# Changing a nanobody's interface with an FAD-binding protein

The target, an FAD-binding PCMH-type domain-containing protein from Pseudomonadota, possibly represented by a single domain: MGDLQVRNRGTIGGSVANNDPAADYPAASLALGATINTDQRSISADDFFTGLFETALGEGEIVTSVSFPTPDKAAYVKFPNPATRYALVGVFVASGSDGVRVAVTGAGQNGVFRAEALESTLNGNFSANALDGVSVSPDGLATDIHAAADYRAHLIGVMAKRAVDACS

The starting nanobody (VHH): QVQLQESGGGLVQAGGSLRLSCAASGSILRIDLMGWYRQAPGKQRELVAHSFFDGYTNYADSVKGRFTISRDNAKNTVYLQMNSLKPEDTAVYYCNAYIELPGGIFVLYWGQGTQVTVSS

Computed backbone of the complex, before any changes:
């Protein structure tokens, strides 16, 4: 088994359990295709994050560990929010035998999400140049005092290109 | 540009010991998460050990008590001390690491691998 298993240790477990929209670990979990293990069951990352500050956890259920598959290539790039210690936009790109996954944190109205259009493009050609001209939709992205949704959409594209370049 | 290079592999008799090294070179801020993996001919790559920056370590059941992972952050180097080696430990050993680069970028790097052969 090639998976990295991380026992719940303070900030990591808390960040994953709360689906914090600005935290780095939900993006890592989703991009790497993690399995979230609880005291009751195992839940795929794809099914775990159900909304802003919401997860698939039931009442009293706690995360005990997270198992992370190890990809062939991976990178995480974030654009910092100068008003907070969290990313305004963070993009985690992972490429492995099961294809490309791209997770975005800091930008979604409903928390961390997979950027399917970017995944489709990169599965065809894993290069930053392949993302030239790909338009990231602002639909479902946050607008607040820090940035508008269209700016966040722009940043997702920029950060995705940087992540692909960094791990290519 | 960052590179990981393993060293310390070789031929050893069963019951012997080897110490593998994995050195990171290039412009890096720190090594964050790192691990050792191995792949025997015809088998899938498997995790051997991993280490977090905060000192947490984990080992595959097949190597617990025999192998020890350690790191020297000043040298950007990670080690795998392998004791009581068995023929079943024969494999190519790879290190990997998530490395923080200037500019807040975190990237996964893989080494090229080093052969360990344990004779009976």
């Amino acid at each position: 088994m090639g998976d990295l298993q991380v026992r719940n240790r303070g900030t990591i477990g808390g960040s994953v359990a709360n689906n914090d929209p600005a935290a780095d670990y939900p993006a890592a979990s989703l991009a790497l295709g993690a399995t979230i293990n609880t005291d009751q069951r195992s839940i795929s990352a794809d099914d775990f994050f159900t909304g802003l500050f919401e997860t698939a956890l039931g009442e009293g259920e706690i995360v005990t560990s997270v198992s992370f598959p190890t990809p062939d290539k991976a990178a995480y790039v974030k654009f910092p929010n100068p008003a907070t210690r969290y990313a305004l936009v963070g993009v985690f790109v992972a490429s492995g035998s099961d294809g490309v996954r791209v997770a975005v944190t800091g930008a979604g109205q409903n928390g961390v999400f997979r950027a399917e259009a970017l995944e489709s493009t990169l599965n065809g050609n894993f290069s930053a140049n392949a993302l030239d001209g790909v338009s990231v939709s602002p639909d479902g992205l946050a607008t607040d005092i820090h940035a508008a949704a269209d700016y966040r959409a722009h940043l997702i594209g920029v950060m995705a290109k940087r992540a692909v370049d960094a791990c290519s | 540009q960052v590179q990981l290079q393993e060293s310390g592999g070789g031929l050893v008799q069963a019951g012997g010991s080897l110490r593998l090294s994995c050195a990171a070179s290039g412009s890096i801020l720190r090594i964050d998460l790192m691990g050792w993996y191995r792949q025997a001919p015809g088998k899938q790559r498997e995790l051997v050990a991993h280490s977090f920056f905060d000192g947490y370590t984990n080992y595959a059941d097949s190597v617990k008590g025999r192998f020890t992972i350690s790191r020297d952050n000043a040298k950007n180097t990670v080690y795998l001390q392998m004791n009581s080696l068995k023929p079943e430990d024969t494999a190519v050993y790879y290190c990997n690491a998530y490395i923080e680069l200037p500019g807040g970028i975190f990237v996964l790097y893989w080494g090229q691998g080093t052969q360990v052969t344990v004779s009976s």

Numbering runs sequentially along each chain and follows no antibody scheme. All structures and binding outcomes here were computed predictions; none was measured in an assay.

The site had two parts. The nanobody's CDR3 lay along the target strand containing A74, Y76 and V77, reaching P71 in the preceding loop and A166 and C167 in a helix, while framework residues Y37 and W110 met target T70. CDR1 and CDR2 faced the target's N-terminal segment, around L4 to R9. Each mutant was made from, and compared with, the best design so far, called the incumbent.

## 1. L33→Y/H50→R/Y98→H

The mutant L33→Y/H50→R/Y98→H was predicted to bind far more weakly. The original residues had contacted target L4, Q5 and A74. The nanobody now adopted a different pose, with Y33 against target F79 and P82 and hydrogen-bonded to the P80 backbone, R50 bonded to the target H146 backbone, and H98 against target P80. These new contacts apparently did not compensate for the old arrangement.

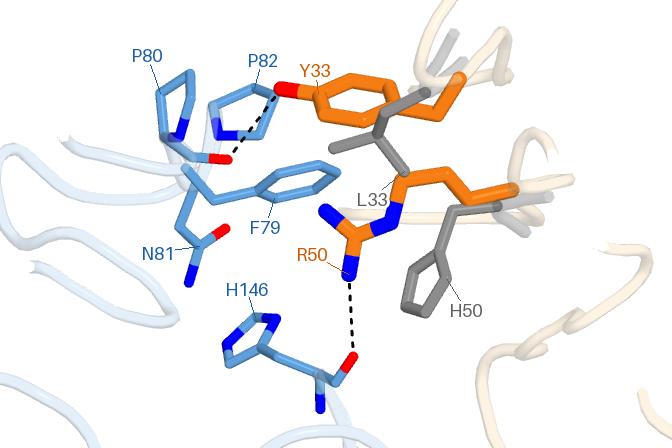
L33→Y/H50→R near target F79, P80, P82 and H146, with the old binder laid onto the new pose; old side chains are gray, new ones orange and target residues blue. Only one of the repeated predictions is pictured each time, with dashes for its possible hydrogen bonds; the text follows the consensus of the predictions, so the two can differ.

## 2. L108→I

The CDR3 change L108→I was predicted to be severely damaging. Leucine had rested against target P71 and A74 and shared a backbone hydrogen bond with A74; the mutant could not be placed reliably. Isoleucine is equally hydrophobic but branches nearer the backbone, so shape may matter here.

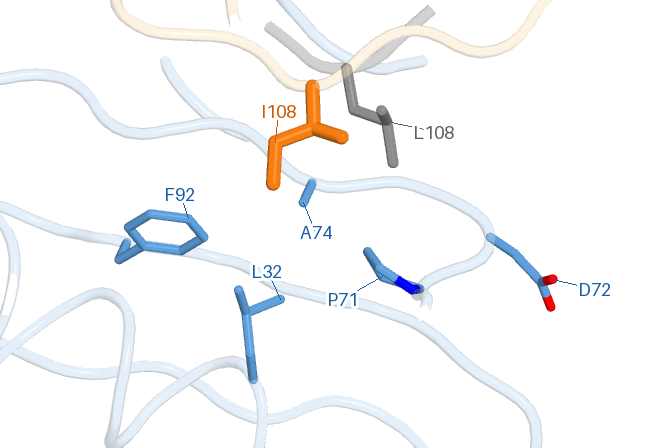
L108→I beside target L32, P71, A74 and F92.

## 3. L33→W

In CDR1, L33→W was predicted to weaken binding greatly. Leucine had made a hydrophobic contact with target L4, whereas the tryptophan mutant had no dependable binding mode. The large indole ring may have needed more room than this edge of the site offered.

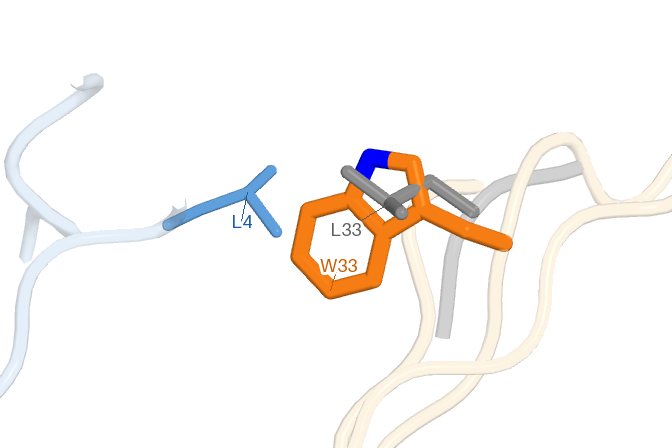
L33→W near target L4, with the mutant laid onto the earlier pose.

## 4. Y56→W/Y98→S/I105→S

Together, Y56→W/Y98→S/I105→S were predicted to destabilize the complex severely. Y56 had lain against target R7 and R9, Y98 against target A74, and I105 against target V77. The mutant's position was uncertain, and the enlarged CDR2 ring could not be separated from the loss of two bulky CDR3 side chains as a cause.

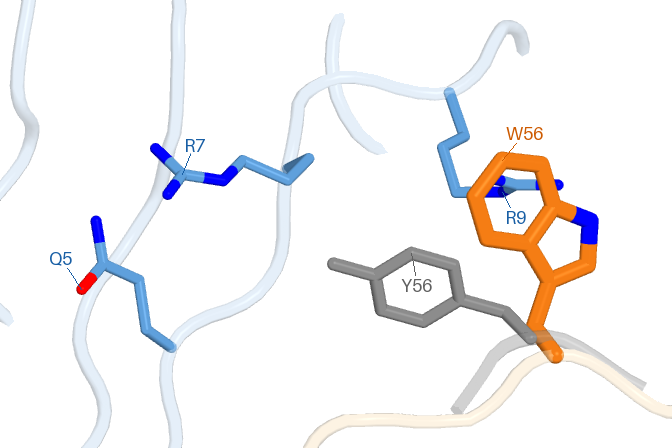
Y56→W near target Q5, R7 and R9, with the mutant laid onto the earlier pose.

## 5. Y56→V

With Y56→V, the nanobody was predicted to bind more tightly, and this mutant became the incumbent. The CDR2 tyrosine had leaned on target R7 and R9, while valine only grazed R9. Less contact does not itself explain a gain, although a compact side chain may have let the rest of the interface settle more easily.

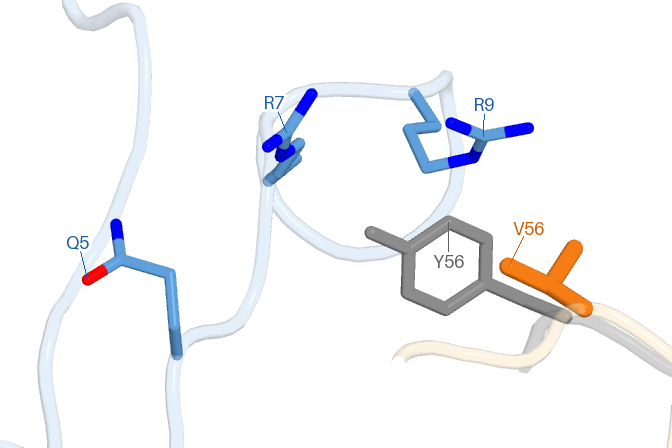
Y56→V beside target Q5, R7 and R9.

## 6. F52→Y

The CDR2 mutant F52→Y was predicted to bind worse. Phenylalanine had packed against target V6, but tyrosine merely brushed target L4 and V6. The added hydroxyl is polar and lengthens the side chain, which may have suited this hydrophobic patch poorly.

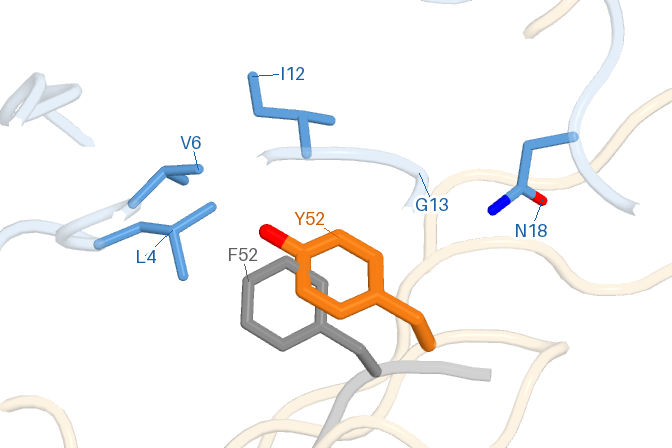
F52→Y among target L4, V6, I12 and N18.

## 7. V56→E/I105→A/F106→N

The combination V56→E/I105→A/F106→N was predicted to bind far worse. V56 had only skimmed target R9, but I105 had covered target V77, and F106 had met target Y76 through both packing and a backbone hydrogen bond. No reliable complex emerged. Stripping hydrophobic surface from CDR3 is a plausible cause, though none of the changes was isolated.

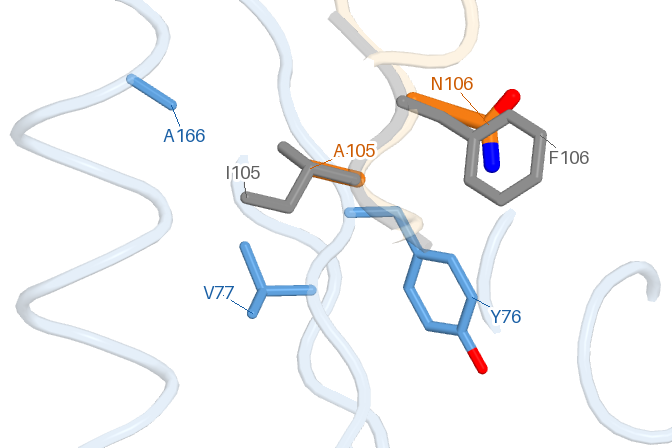
I105→A/F106→N near target Y76, V77 and A166, with the mutant laid onto the earlier pose.

## 8. F53→Y/D54→G/V56→Y

In CDR2, F53→Y/D54→G/V56→Y was predicted to weaken binding. Position 53 made no persistent contact before or after, and glycine lost D54's faint touch on target T11. The restored Y56 lay against target R7 and hydrogen-bonded to its backbone. The result agreed with the earlier preference for valine, but the other changes may have contributed.

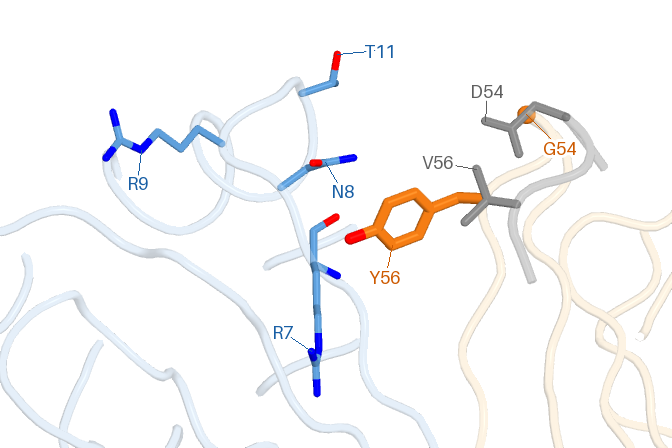
D54→G/V56→Y beside target R7, R9 and T11.

## 9. Y98→A

The single change Y98→A was predicted to be highly damaging. In the incumbent, this CDR3 tyrosine only lightly touched target L32, P71, A74 and F92, yet the alanine mutant had no well-defined placement. Such light contacts hardly explain so large a loss; the ring may also have supported the shape of CDR3.

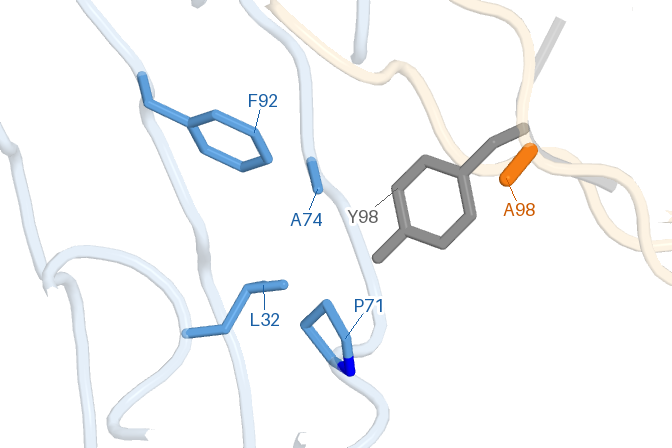
Y98→A near target L32, P71, A74 and F92, with the mutant laid onto the earlier pose.

## 10. L108→I

Made now in the V56 background, L108→I was predicted to bind much more weakly. Isoleucine kept the packing with target P71 and A74 and the backbone bond to A74, but the nanobody shifted. Although F106 gained contact with target F92, Y37 lost its packing against target T70 and W110 its hydrogen bond to the target D72 backbone. A small difference in shape seems to have disturbed the neighboring framework contacts.

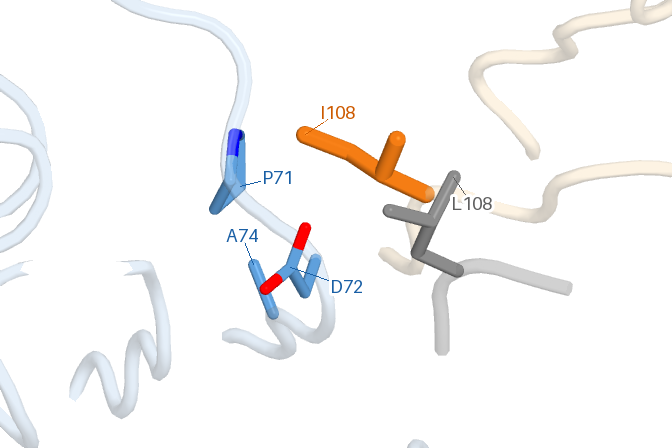
L108→I beside target P71, D72 and A74.

## 11. D32→K/P102→E/G104→N

The changes D32→K/P102→E/G104→N were predicted to strengthen binding, and all three passed into the new incumbent. Binder positions 32 and 102 had no lasting target contact in either design. G104 had only grazed target Y76, V77 and K78, whereas N104 formed a backbone-to-backbone hydrogen bond with K78 and packed against K78 and P80. Elsewhere, binder L47 lost contact with target G2. Longer pairing with the target strand is an attractive explanation, but N104 was never tested alone.

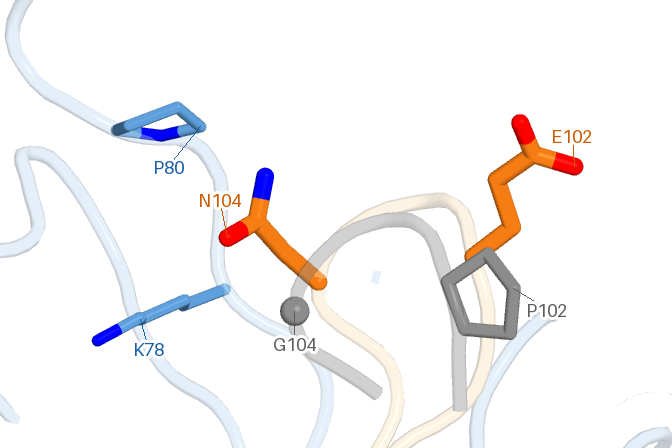
P102→E/G104→N near target K78 and P80.

## 12. L33→Y/F106→V/L108→A

For L33→Y/F106→V/L108→A, the complex was predicted to be greatly destabilized. V106 and A108 kept their backbone bonds to target Y76 and A74, but lost packing against Y76 and P71, respectively. Y33 pressed on target L4, which leucine had by now only brushed, and binder H50 and N58 gained contacts with target Q5 and R7. The blame cannot be divided, but keeping the backbone bonds was evidently not enough.

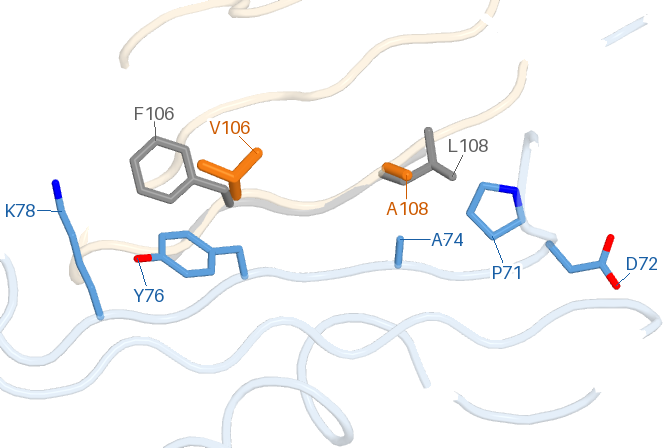
F106→V/L108→A along target P71, A74 and Y76.

## 13. L33→S

The change L33→S was predicted to be advantageous and was carried forward in the incumbent. Serine gave up leucine's marginal contact with target L4, while binder N58 gained contact with L4 and F106 with target K78. Given the losses with tryptophan and in both tyrosine-containing mutants, a small residue here may have allowed closer approach elsewhere.

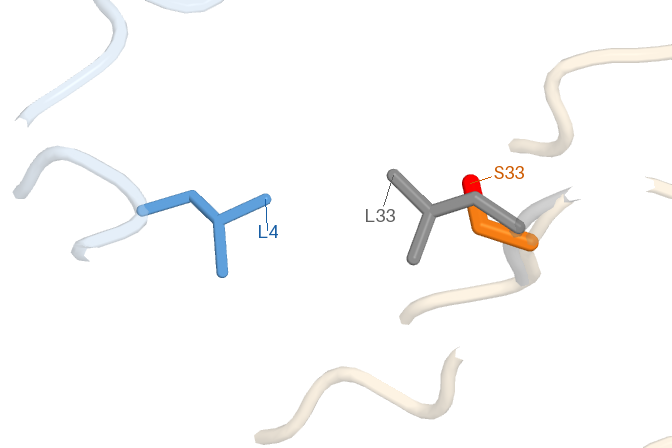
L33→S near target L4.

## 14. I105→T

In CDR3, I105→T was predicted to be tolerated, without a clear gain, so the incumbent stayed. Threonine lay against target V77 as isoleucine had. Both branch at the β-carbon, which suits an extended backbone and may have preserved the fit despite the added polarity.

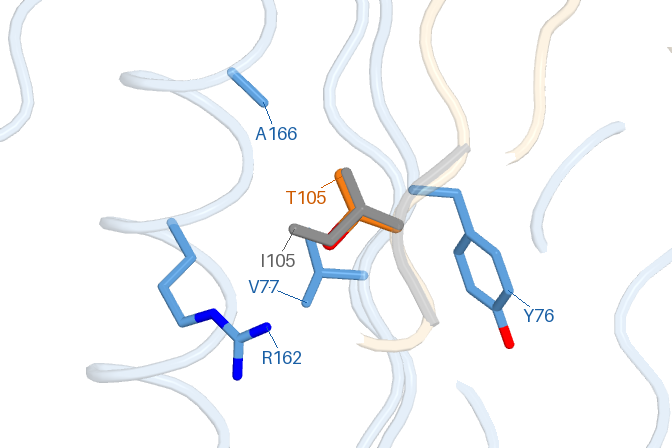
I105→T beside target Y76, V77, R162 and A166.

## 15. F52→M

The mutant F52→M was predicted to bind about as well as the incumbent, which was retained. Methionine made no consistent target contact, so phenylalanine's packing against target V6 appeared dispensable. The earlier tyrosine penalty may therefore have come from accommodating the hydroxyl more than from losing that contact.

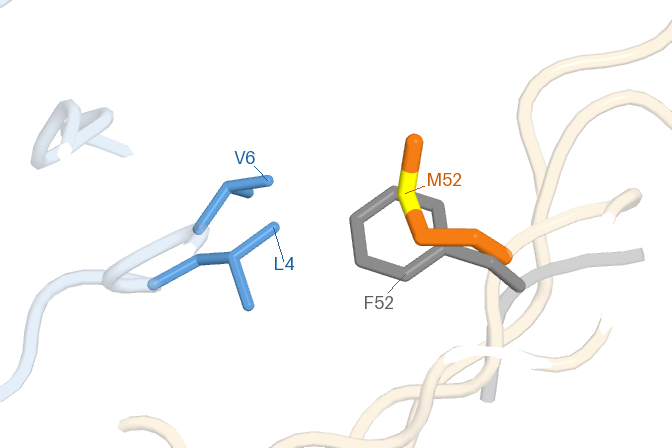
F52→M near target L4 and V6.

## 16. L108→E

With L108→E, the nanobody was predicted to bind far worse. Leucine had held its contacts with target P71 and A74, whereas the mutant could not be positioned with confidence. A carboxylate is costly to remove from water, and these nonpolar side chains would offer little in return.

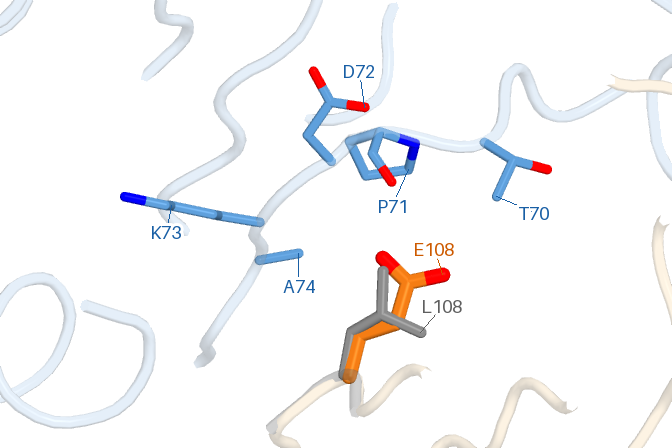
L108→E near target P71, D72 and A74, with the mutant laid onto the earlier pose.

## 17. K32→R

The CDR1 change K32→R was predicted to leave binding essentially unchanged, and lysine was kept. Neither side chain engaged the target persistently, and both are positively charged, so there was probably little to distinguish them.

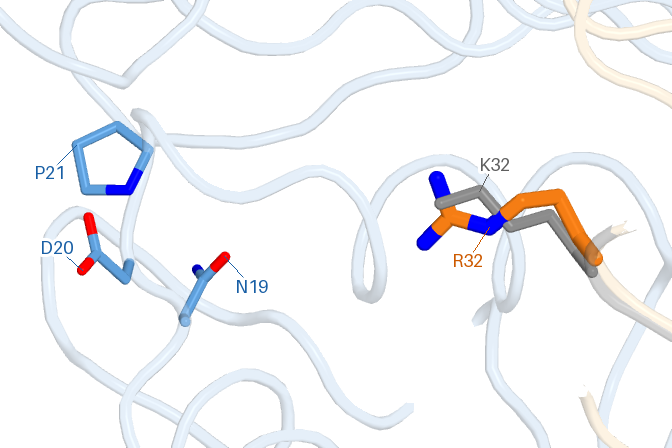
K32→R near target N19, D20 and P21.

## 18. V107→Y

The change V107→Y was predicted to weaken binding drastically. Valine had nestled against A166 and C167 of the target helix; with tyrosine, no trustworthy arrangement was found. A long aromatic side chain probably could not fit there while CDR3 stayed paired with the target strand.

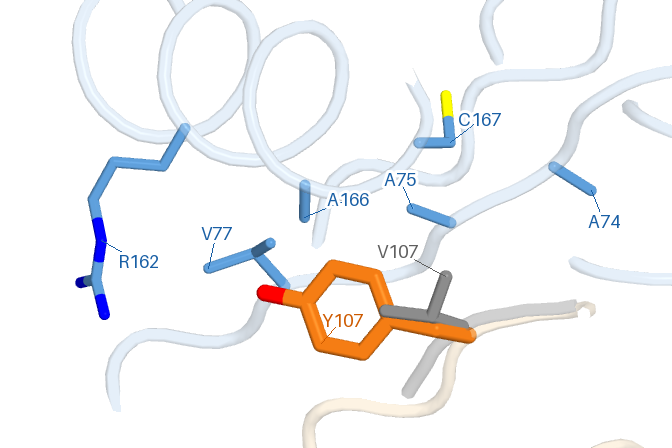
V107→Y near target V77, A166 and C167, with the mutant laid onto the earlier pose.

## What this target asks of a binder

The best design was mutant 13, carrying D32→K/L33→S/Y56→V/P102→E/G104→N. It was predicted to bind far more tightly than the starting nanobody, with a confidently modelled interface.

Its sequence: QVQLQESGGGLVQAGGSLRLSCAASGSILRIKSMGWYRQAPGKQRELVAHSFFDGVTNYADSVKGRFTISRDNAKNTVYLQMNSLKPEDTAVYYCNAYIELEGNIFVLYWGQGTQVTVSS

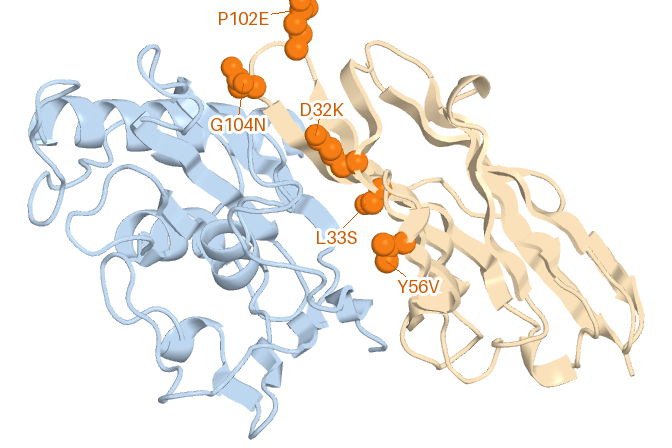
The final complex, with the target pale blue, the binder pale orange and side chains that differ from the start shown as orange spheres.

The predictions favored a CDR3 that paired with the target strand, through backbone hydrogen bonds from binder N104, F106 and L108 to target K78, Y76 and A74. Along it, they favored leucine specifically at 108, compact valine at 107 against the helix, and either isoleucine or threonine at 105. Phenylalanine at 106 covered target Y76 and K78, though it was only replaced alongside other changes. Tyrosine at 98 mattered despite its sparse contacts. The framework flanked this core, with Y37 and W110 at target T70 and R45 forming a salt bridge with target D72.

Facing the target's N-terminal segment, the predictions favored small side chains, serine at 33 and valine at 56, with binder L47, H50 and N58 surrounding target L4. Position 52 accepted nonpolar phenylalanine or methionine, and position 32 either lysine or arginine. The changes to avoid, by these predictions, were bulky rings at 33, 56 or 107, tyrosine at 52, truncation at 98, and β-branching or negative charge at 108.